Scientist: The target is a DUF6961 family protein from Sphingobium.

Target sequence: MLDDWDLWAAAQQVIKQHGAKAPVYVTQRIGELAAAGDLDGVQAWQAIAERVDQLMDYRTGRPLNKQ

Starting nanobody, numbered sequentially along the chain: QVQLQESGGGLVQAGGSLRLSCAASGNISSIIATGWYRQAPGKEREFVAGITTLGRIDYADSVKGRFTISRDNAKNTVYLQMNSLKPEDTAVYYCAVLALSPRDPSRFIKYWGQGTQVTVSS

Predicted structure:
């Protein structure tokens, strides 16, 4: 299972790989997992998506760095 | 597969120092983060320190200012420098890595070392 440290590391990696498209990527990934019936995958990727949003900080233009 | 080998544990007096090493082998290009965890008798395993390949570092509050995590990319080894050791730091210390699956880059896999004992005597 991914713990809190793992989720932040994963979010950072997603942003590295996808740049500004990271939010689109995570949304598409969640949809794919839901269509496959992989509910544990959906839950994990929703947690990753929340952290991607915080690190990109579209509302303030700065990463929050915290949970 | 990623294999992890911890070393550097042992017995040390309070106030002393130890440096733990976590050497990674196998599919090391897939590693995105390395963490140190510890488990004392009767307690749950807890996060101690972590470092990502992108440079993010974090520490548990109980070790901040005393422990330093670092990475030697050429040796694929992560270190935990533990200074000002206290008896309450006594635990089995584990390294763990978070890696991308080589066949499905949307999956993350966590690999654990076998653990190394750190004992701090008063």
């Amino acid at each position: 299972m991914l713990d809190d440290w793992d989720l932040w590391a994963a979010a950072q990696q997603v942003i590295k790989q996808h740049g500004a498209k990271a939010p689109v990527y995570v949304t598409q990934r969640i949809g794919e997992l839901a269509a496959a019936g992989d509910l544990d995958g959906v839950q994990a990727w929703q947690a990753i998506a929340e952290r991607v949003d915080q690190l990109m900080d579209y509302r303030t233009g700065r990463p929050l760095n915290k949970q | 597969q990623v294999q992890l080998q911890e070393s550097g544990g042992g017995l040390v007096q309070a106030g002393g120092s130890l440096r733990l090493s976590c050497a990674a082998s196998g599919n090391i290009s897939s590693i995105i983060a390395t963490g140190w965890y510890r488990q004392a008798p009767g307690k749950e395993r807890e996060f101690v320190a972590g470092i990502t390949t992108l440079g993010r570092i974090d520490y548990a509050d109980s070790v901040k200012g005393r422990f330093t995590i670092s990475r030697d990319n050429a040796k694929n080894t992560v270190y935990l420098q533990m200074n000002s050791l206290k008896p309450e730091d006594t635990a089995v210390y584990y390294c763990a890595v978070l890696a991308l699956s080589p066949r499905d880059p949307s999956r993350f896999i966590k690999y654990w070392g076998q653990g190394t004992q750190v004992t701090v005597s008063s």

All structures and binding outcomes here are computed predictions, not measurements.

The first mutant is I32Y/S106D. Ile32 in CDR1 touches target Gln13, and Ser106 in CDR3 hydrogen-bonds to target Arg29 and Trp45. What happens?

Colleague: Predicted binding is severely impaired, with no reliable pose to show why. The starting design remains the template.

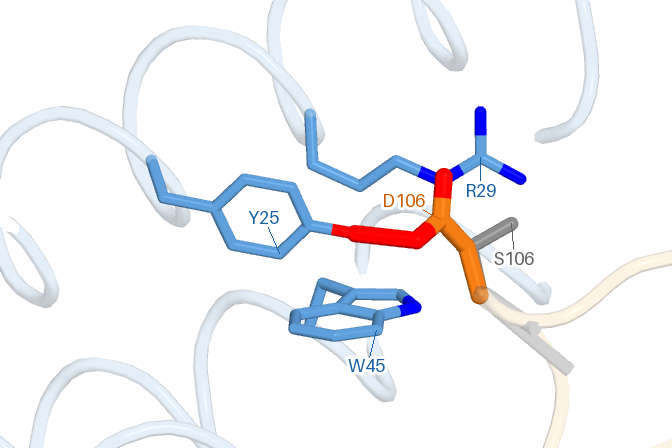
S106D beside target Tyr25, Arg29 and Trp45, with the old side chain gray, the new one orange and target residues blue. Throughout, dashed lines are the polar contacts of just the one model drawn; only those that persist from model to model count as bonds in the text.

Scientist: And F108Y/K110H in CDR3? Phe108 nestles against target Ala10, Trp45 and Ile48, while Lys110 forms salt bridges with target Asp3 and Asp6.

Colleague: The pair is predicted to be strongly deleterious. No dependable complex emerges, but a hydroxyl may suit that greasy patch poorly, and mostly uncharged histidine may fail to satisfy the aspartates.

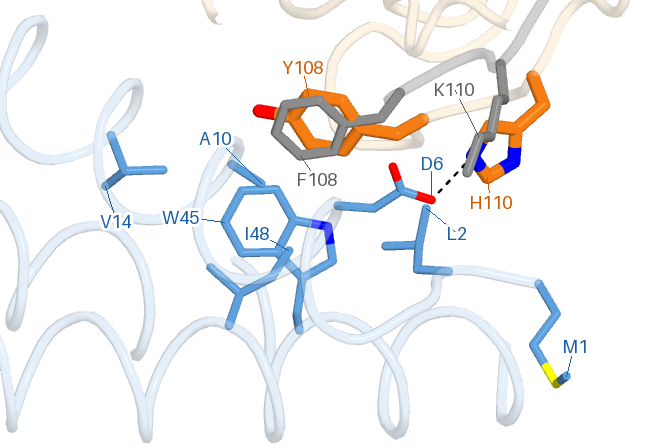
F108Y/K110H near target Asp6, Ala10 and Trp45.

Scientist: What about T34V/S106P? Thr34 in CDR1 grazes target Trp5, and Ser106 bonds to target Arg29 and Trp45.

Colleague: This is predicted to improve binding and becomes the template. Pro106 keeps the backbone bond to Trp45 and rests against Arg29, though without the hydrogen bond. Binder Arg107 gains a salt bridge to target Asp38, while binder Asp104 loses its bridge to Arg29. Proline may stiffen the loop favorably, but valine could also contribute.

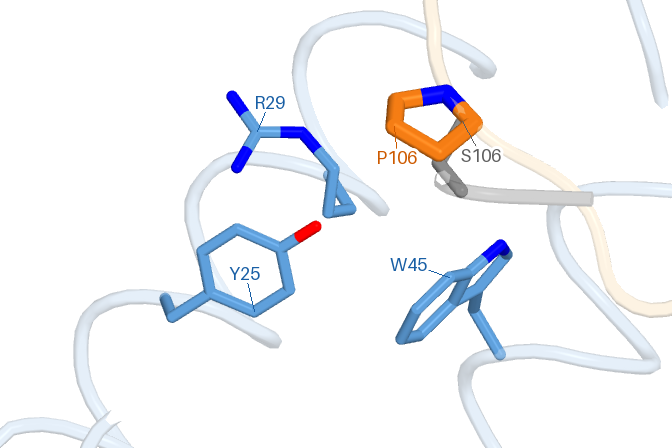
S106P beside target Tyr25, Arg29 and Trp45.

Scientist: Next is L54H/L98K. Leu54 in CDR2 lies against target Gln12 and Lys16, and Leu98 in CDR3 against target Asp6.

Colleague: Modelled binding is greatly impaired, and the placement is uncertain. Both sites may need nonpolar packing despite their polar neighbors.

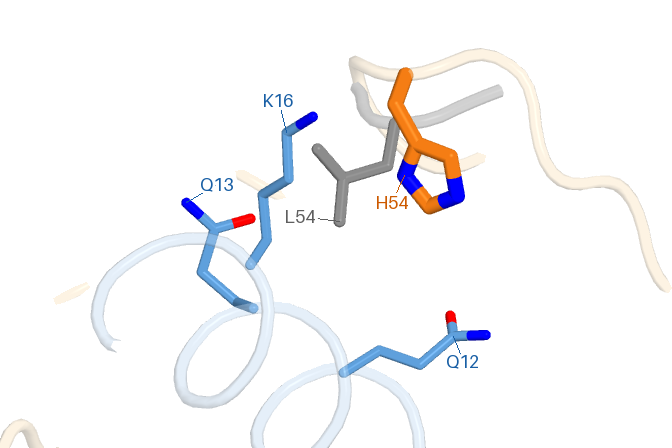
L54H, laid onto the template's pose, near target Gln12 and Lys16.

Scientist: And T53I/P106T? Thr53 in CDR2 brushes target Gln13, and Pro106 meets target Arg29 and Trp45.

Colleague: The predicted effect is strongly deleterious. Thr106 keeps both partners, but binder Pro105 leaves target Leu33 and the bridge to target Asp38 disappears, suggesting that proline helps shape the loop.

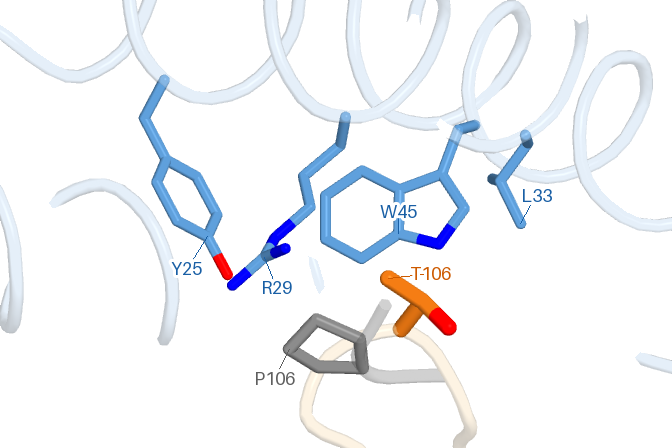
P106T with target Arg29, Leu33 and Trp45.

Scientist: How does L98E/P106F/R107K fare? These CDR3 residues contact target Asp6, Arg29 and Asp38, respectively.

Colleague: It is predicted to impair binding severely and yields no trustworthy pose. Glutamate may repel Asp6, and losing proline may loosen the loop.

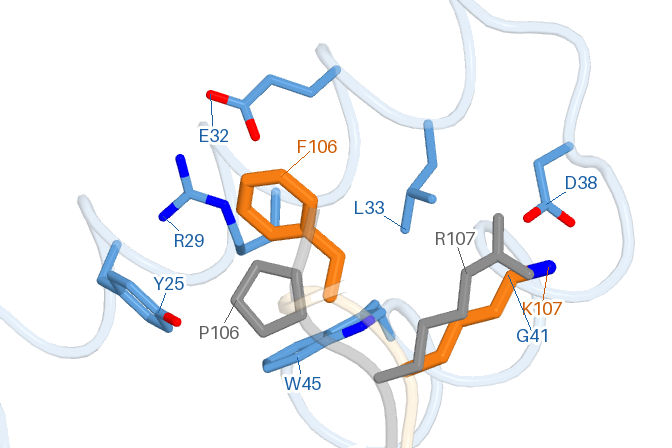
P106F/R107K, laid onto the template's pose, near target Arg29, Asp38 and Trp45.

Scientist: Consider I32V/T53I. Ile32 rests on target Gln13, which Thr53 only skims.

Colleague: This mutant is predicted to be beneficial and becomes the template. The contacts are essentially unchanged and don't explain the gain. With Ile53 tolerated here, P106T looks the likelier cause of the earlier loss.

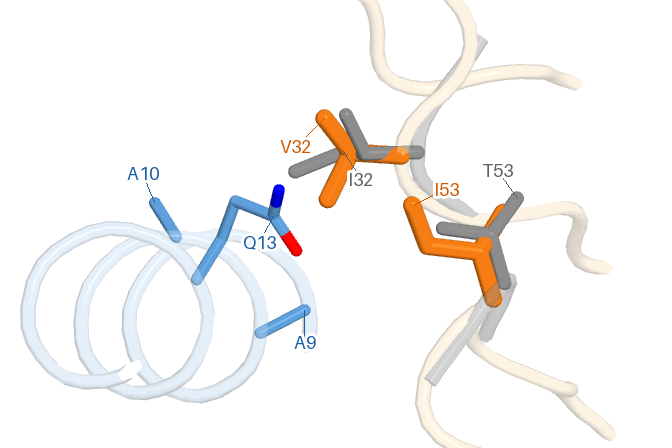
I32V/T53I near target Ala9, Ala10 and Gln13.

Scientist: What of V34T/P102E/P105G? Val34 grazes target Trp5. In CDR3, Pro102 has no steady partner and Pro105 leans on target Glu32 and Leu33.

Colleague: Predicted binding improves, so all three carry forward, restoring Thr34. The backbones of Gly105 and Pro106 now hydrogen-bond to target Arg29, and Pro106 trades its bond to target Trp45 for packing. Glu102 only brushes target Gln17. Glycine may let the backbone turn toward Arg29, though its effect isn't isolated.

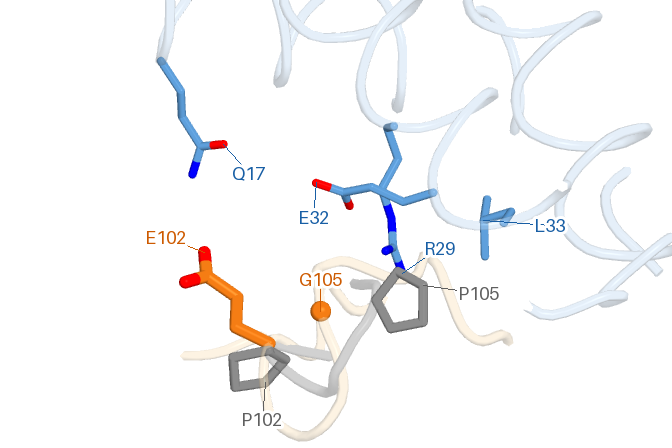
P102E/P105G with target Gln17, Arg29, Glu32 and Leu33.

Scientist: And I51L/L100M/R107P? Ile51 in CDR2 skims target Trp5, Leu100 in CDR3 skims target Gln17, and Arg107 pairs with target Asp38.

Colleague: Together they are predicted to be highly deleterious, leaving the pose unresolved. Proline cannot make that salt bridge and may distort the loop.

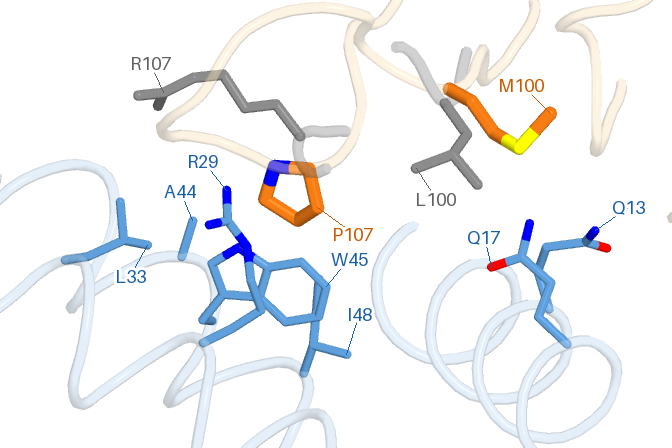
L100M/R107P near target Gln17, Arg29 and Trp45.

Scientist: Next comes G35L/T52S/F108V. Gly35 in CDR1 just reaches target Trp5, Thr52 in CDR2 presses against it, and Phe108 contacts target Ala10, Gln13, Val14, Trp45 and Ile48.

Colleague: Binding is predicted to be badly impaired, with no credible complex. Valine probably underfills the phenylalanine's site, and Leu35 may crowd Trp5.

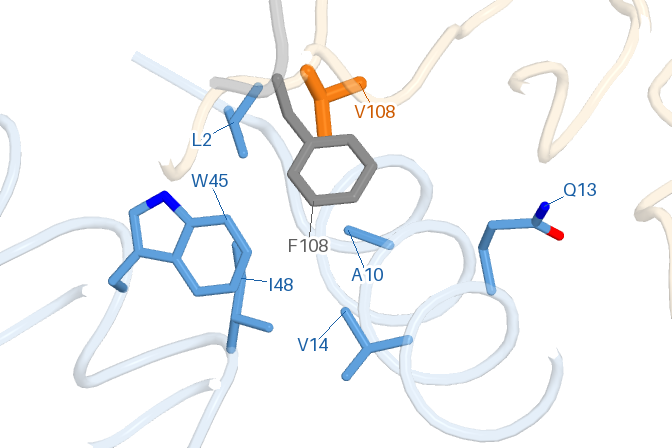
F108V among target Ala10, Val14, Trp45 and Ile48.

Scientist: What does I53L/K110N do? Ile53 brushes target Gln13, and Lys110 bridges target Asp3 and Asp6.

Colleague: It is strongly deleterious in the prediction. The pose is uncertain, but removing the positive charge facing those aspartates is a plausible cause.

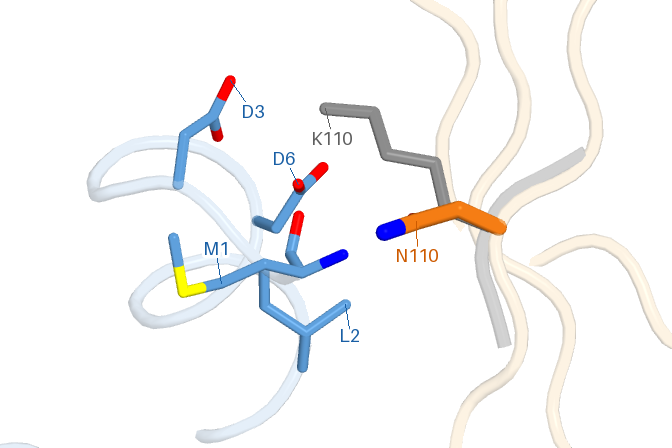
K110N, laid onto the template's pose, beside target Asp3 and Asp6.

Scientist: And L100I/R107Y? Leu100 grazes target Gln17, while Arg107 bridges to target Asp38 but sits near the like-charged target Arg29.

Colleague: Expected binding is sharply impaired. Ile100 stays peripheral, Tyr107 hardly reaches target Arg29 and Trp45, and binder Pro106 loses its bond to Arg29. The salt bridge may be worth more than relief from repulsion.

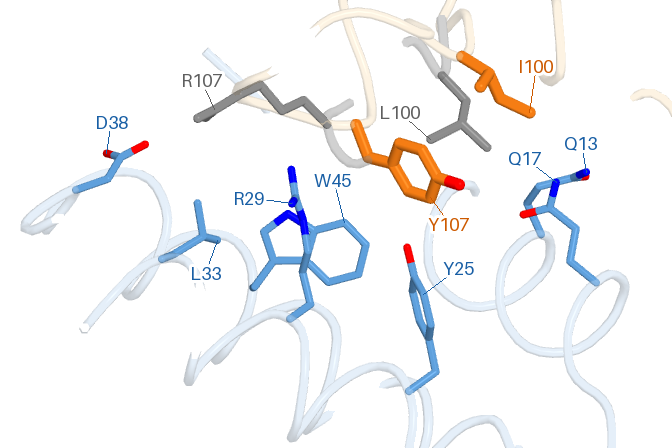
L100I/R107Y with target Gln17, Arg29, Asp38 and Trp45.

Scientist: How about G105I/F108L? Gly105's backbone bonds to target Arg29, and Phe108 fills the target's hydrophobic patch.

Colleague: These replacements are predicted to impair binding greatly. Ile105 lies against target Glu32 and Leu33, and the loop's backbone bonds to Arg29 vanish. Leu108 reaches target Leu2 but loses target Gln13 and Val14. Either loss could matter.

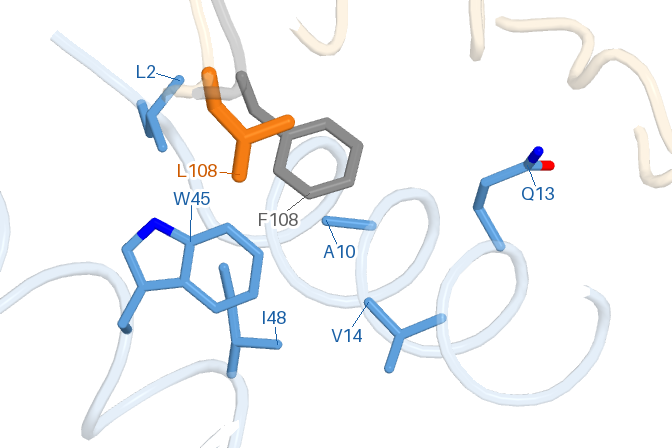
F108L near target Leu2, Gln13, Val14 and Trp45.

Scientist: Take T52G/R56Q in CDR2. Thr52 rests on target Trp5, and Arg56 skims target Gln12.

Colleague: The prediction is beneficial, making this the template. Gln56 packs against both residues and hydrogen-bonds to Gln12, although Gly52 hardly meets Trp5 and binder Asp58 loses its hydrogen bond there. Removing threonine's side chain may make room for glutamine.

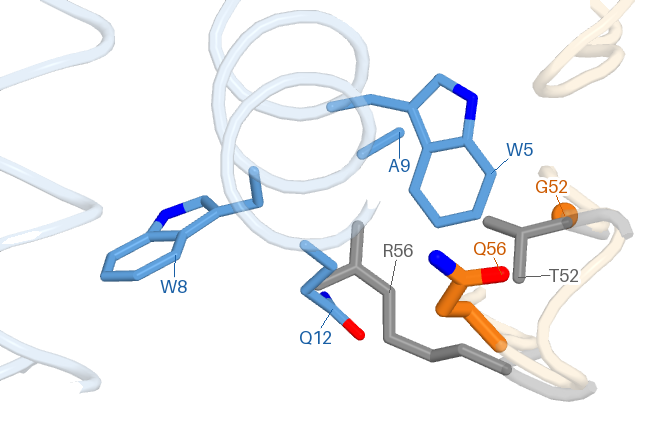
T52G/R56Q beside target Trp5 and Gln12.

Scientist: And L100Y/G105L? Leu100 brushes target Gln13 and Gln17, and Gly105 bonds to target Arg29.

Colleague: That is predicted to be deleterious. Tyr100 gains a hydrogen bond to target Tyr25, but this apparently cannot offset losing Gly105's bond and the salt bridge to target Asp38.

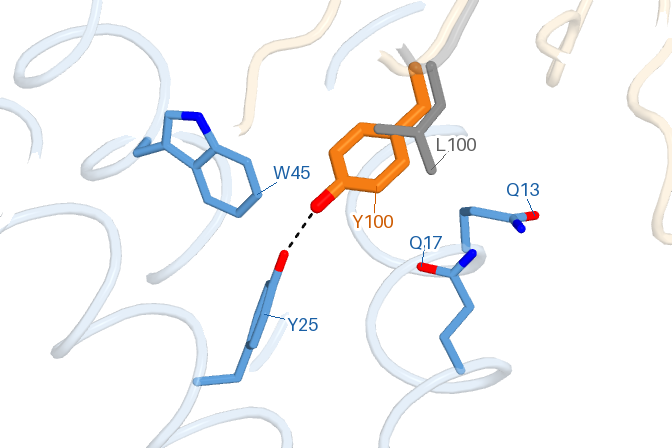
L100Y near target Gln13, Gln17 and Tyr25.

Scientist: What about L98V/P106R? Leu98 touches target Asp6 and Ala10, and Pro106 sits against target Tyr25, Arg29 and Trp45.

Colleague: Computed binding is heavily impaired. Val98 exchanges Ala10 for target Leu2. Arg106 bridges to target Glu32, but places positive charge beside Arg29 and gives up packing against the aromatic rings, which probably costs more.

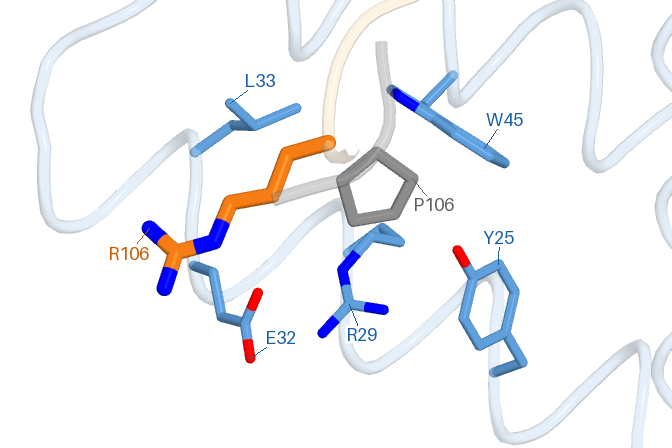
P106R with target Tyr25, Arg29, Glu32 and Trp45.

Scientist: And I53S/L54E? Ile53 grazes target Gln13, and Leu54 lies along target Gln12 and Lys16.

Colleague: A strongly deleterious effect is predicted. Glu54 forms a salt bridge with Lys16 but leaves Gln12, and binder Gly105 loses its bond to target Arg29. Nonpolar packing may serve better here than an exposed charge pair.

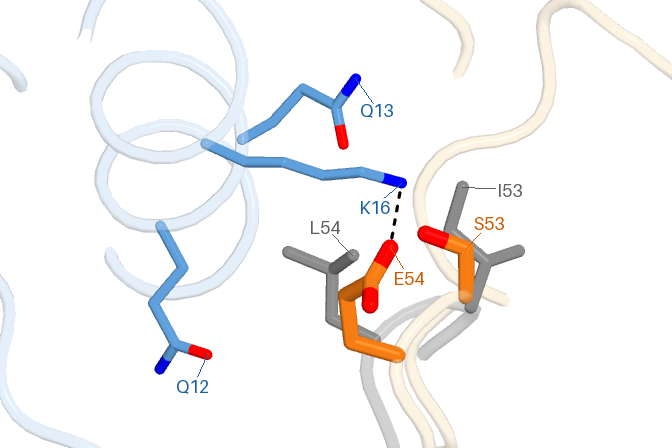
I53S/L54E beside target Gln12, Gln13 and Lys16.

Scientist: What happens with G50L/F108L? Gly50 in CDR2 just reaches target Trp5, and Phe108 occupies the hydrophobic patch.

Colleague: It is predicted to impair binding severely, with no settled pose. Leu50 may crowd Trp5, while Leu108 may again fall short of the ring's coverage.

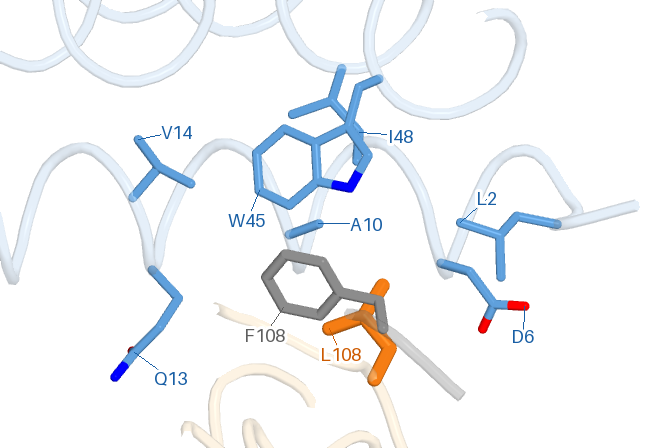
F108L among target Ala10, Val14, Trp45 and Ile48.

Scientist: And Q56T/F108H? Gln56 engages target Trp5 and Gln12, and Phe108 sits in that same patch.

Colleague: The pair is predicted to be highly deleterious, and no reliable pose emerges. Threonine may be too short to reach Gln12, and histidine too polar for the patch.

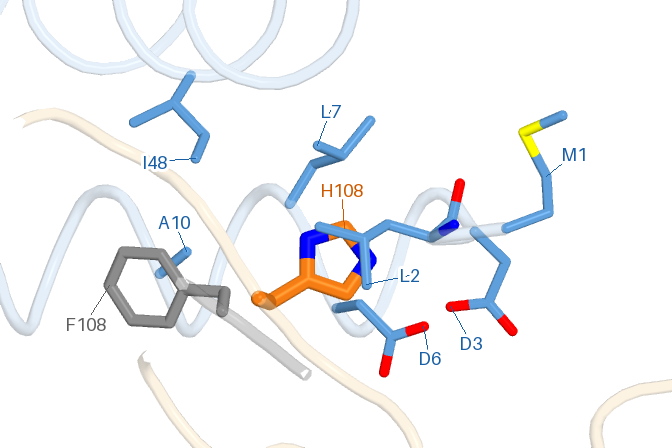
F108H, laid onto the template's pose, near target Leu2, Ala10 and Ile48.

Scientist: Which design is best overall?

Colleague: The template carrying I32V/T52G/T53I/R56Q/P102E/P105G/S106P. It has a confidently modelled interface and is predicted to bind far better than the start.

Final sequence: QVQLQESGGGLVQAGGSLRLSCAASGNISSIVATGWYRQAPGKEREFVAGIGILGQIDYADSVKGRFTISRDNAKNTVYLQMNSLKPEDTAVYYCAVLALSERDGPRFIKYWGQGTQVTVSS

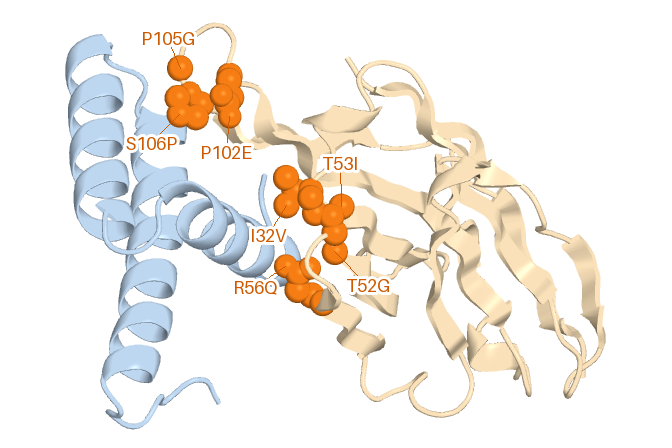
The final complex, with the target pale blue, the binder pale orange and side chains that differ from the start as orange spheres.

Scientist: So what does this target want from a binder?

Colleague: Replacements come in groups, so individual preferences are inferences. In CDR3, the predictions favor Phe108 against target Ala10, Val14, Trp45 and Ile48, with positive Lys110 facing target Asp3 and Asp6, and Arg107 facing target Asp38. They also favor a Gly105–Pro106 segment that offers its backbone to target Arg29.

Elsewhere, they favor nonpolar packing from binder Val32, Leu54 and Leu98, and a hydrogen bond from Gln56 to target Gln12. Binder Ala33, Phe47 and Asp58 surround target Trp5, with nearby glycines apparently leaving it room, and framework Tyr37 bonds to target Asp3.

They disfavor mutants that shrink Phe108 or make it polar, remove those positive charges, replace Pro106, or add bulk at binder positions 35, 50 or 105. A new salt bridge or hydrogen bond does not ensure better predicted binding when established contacts are lost along the way.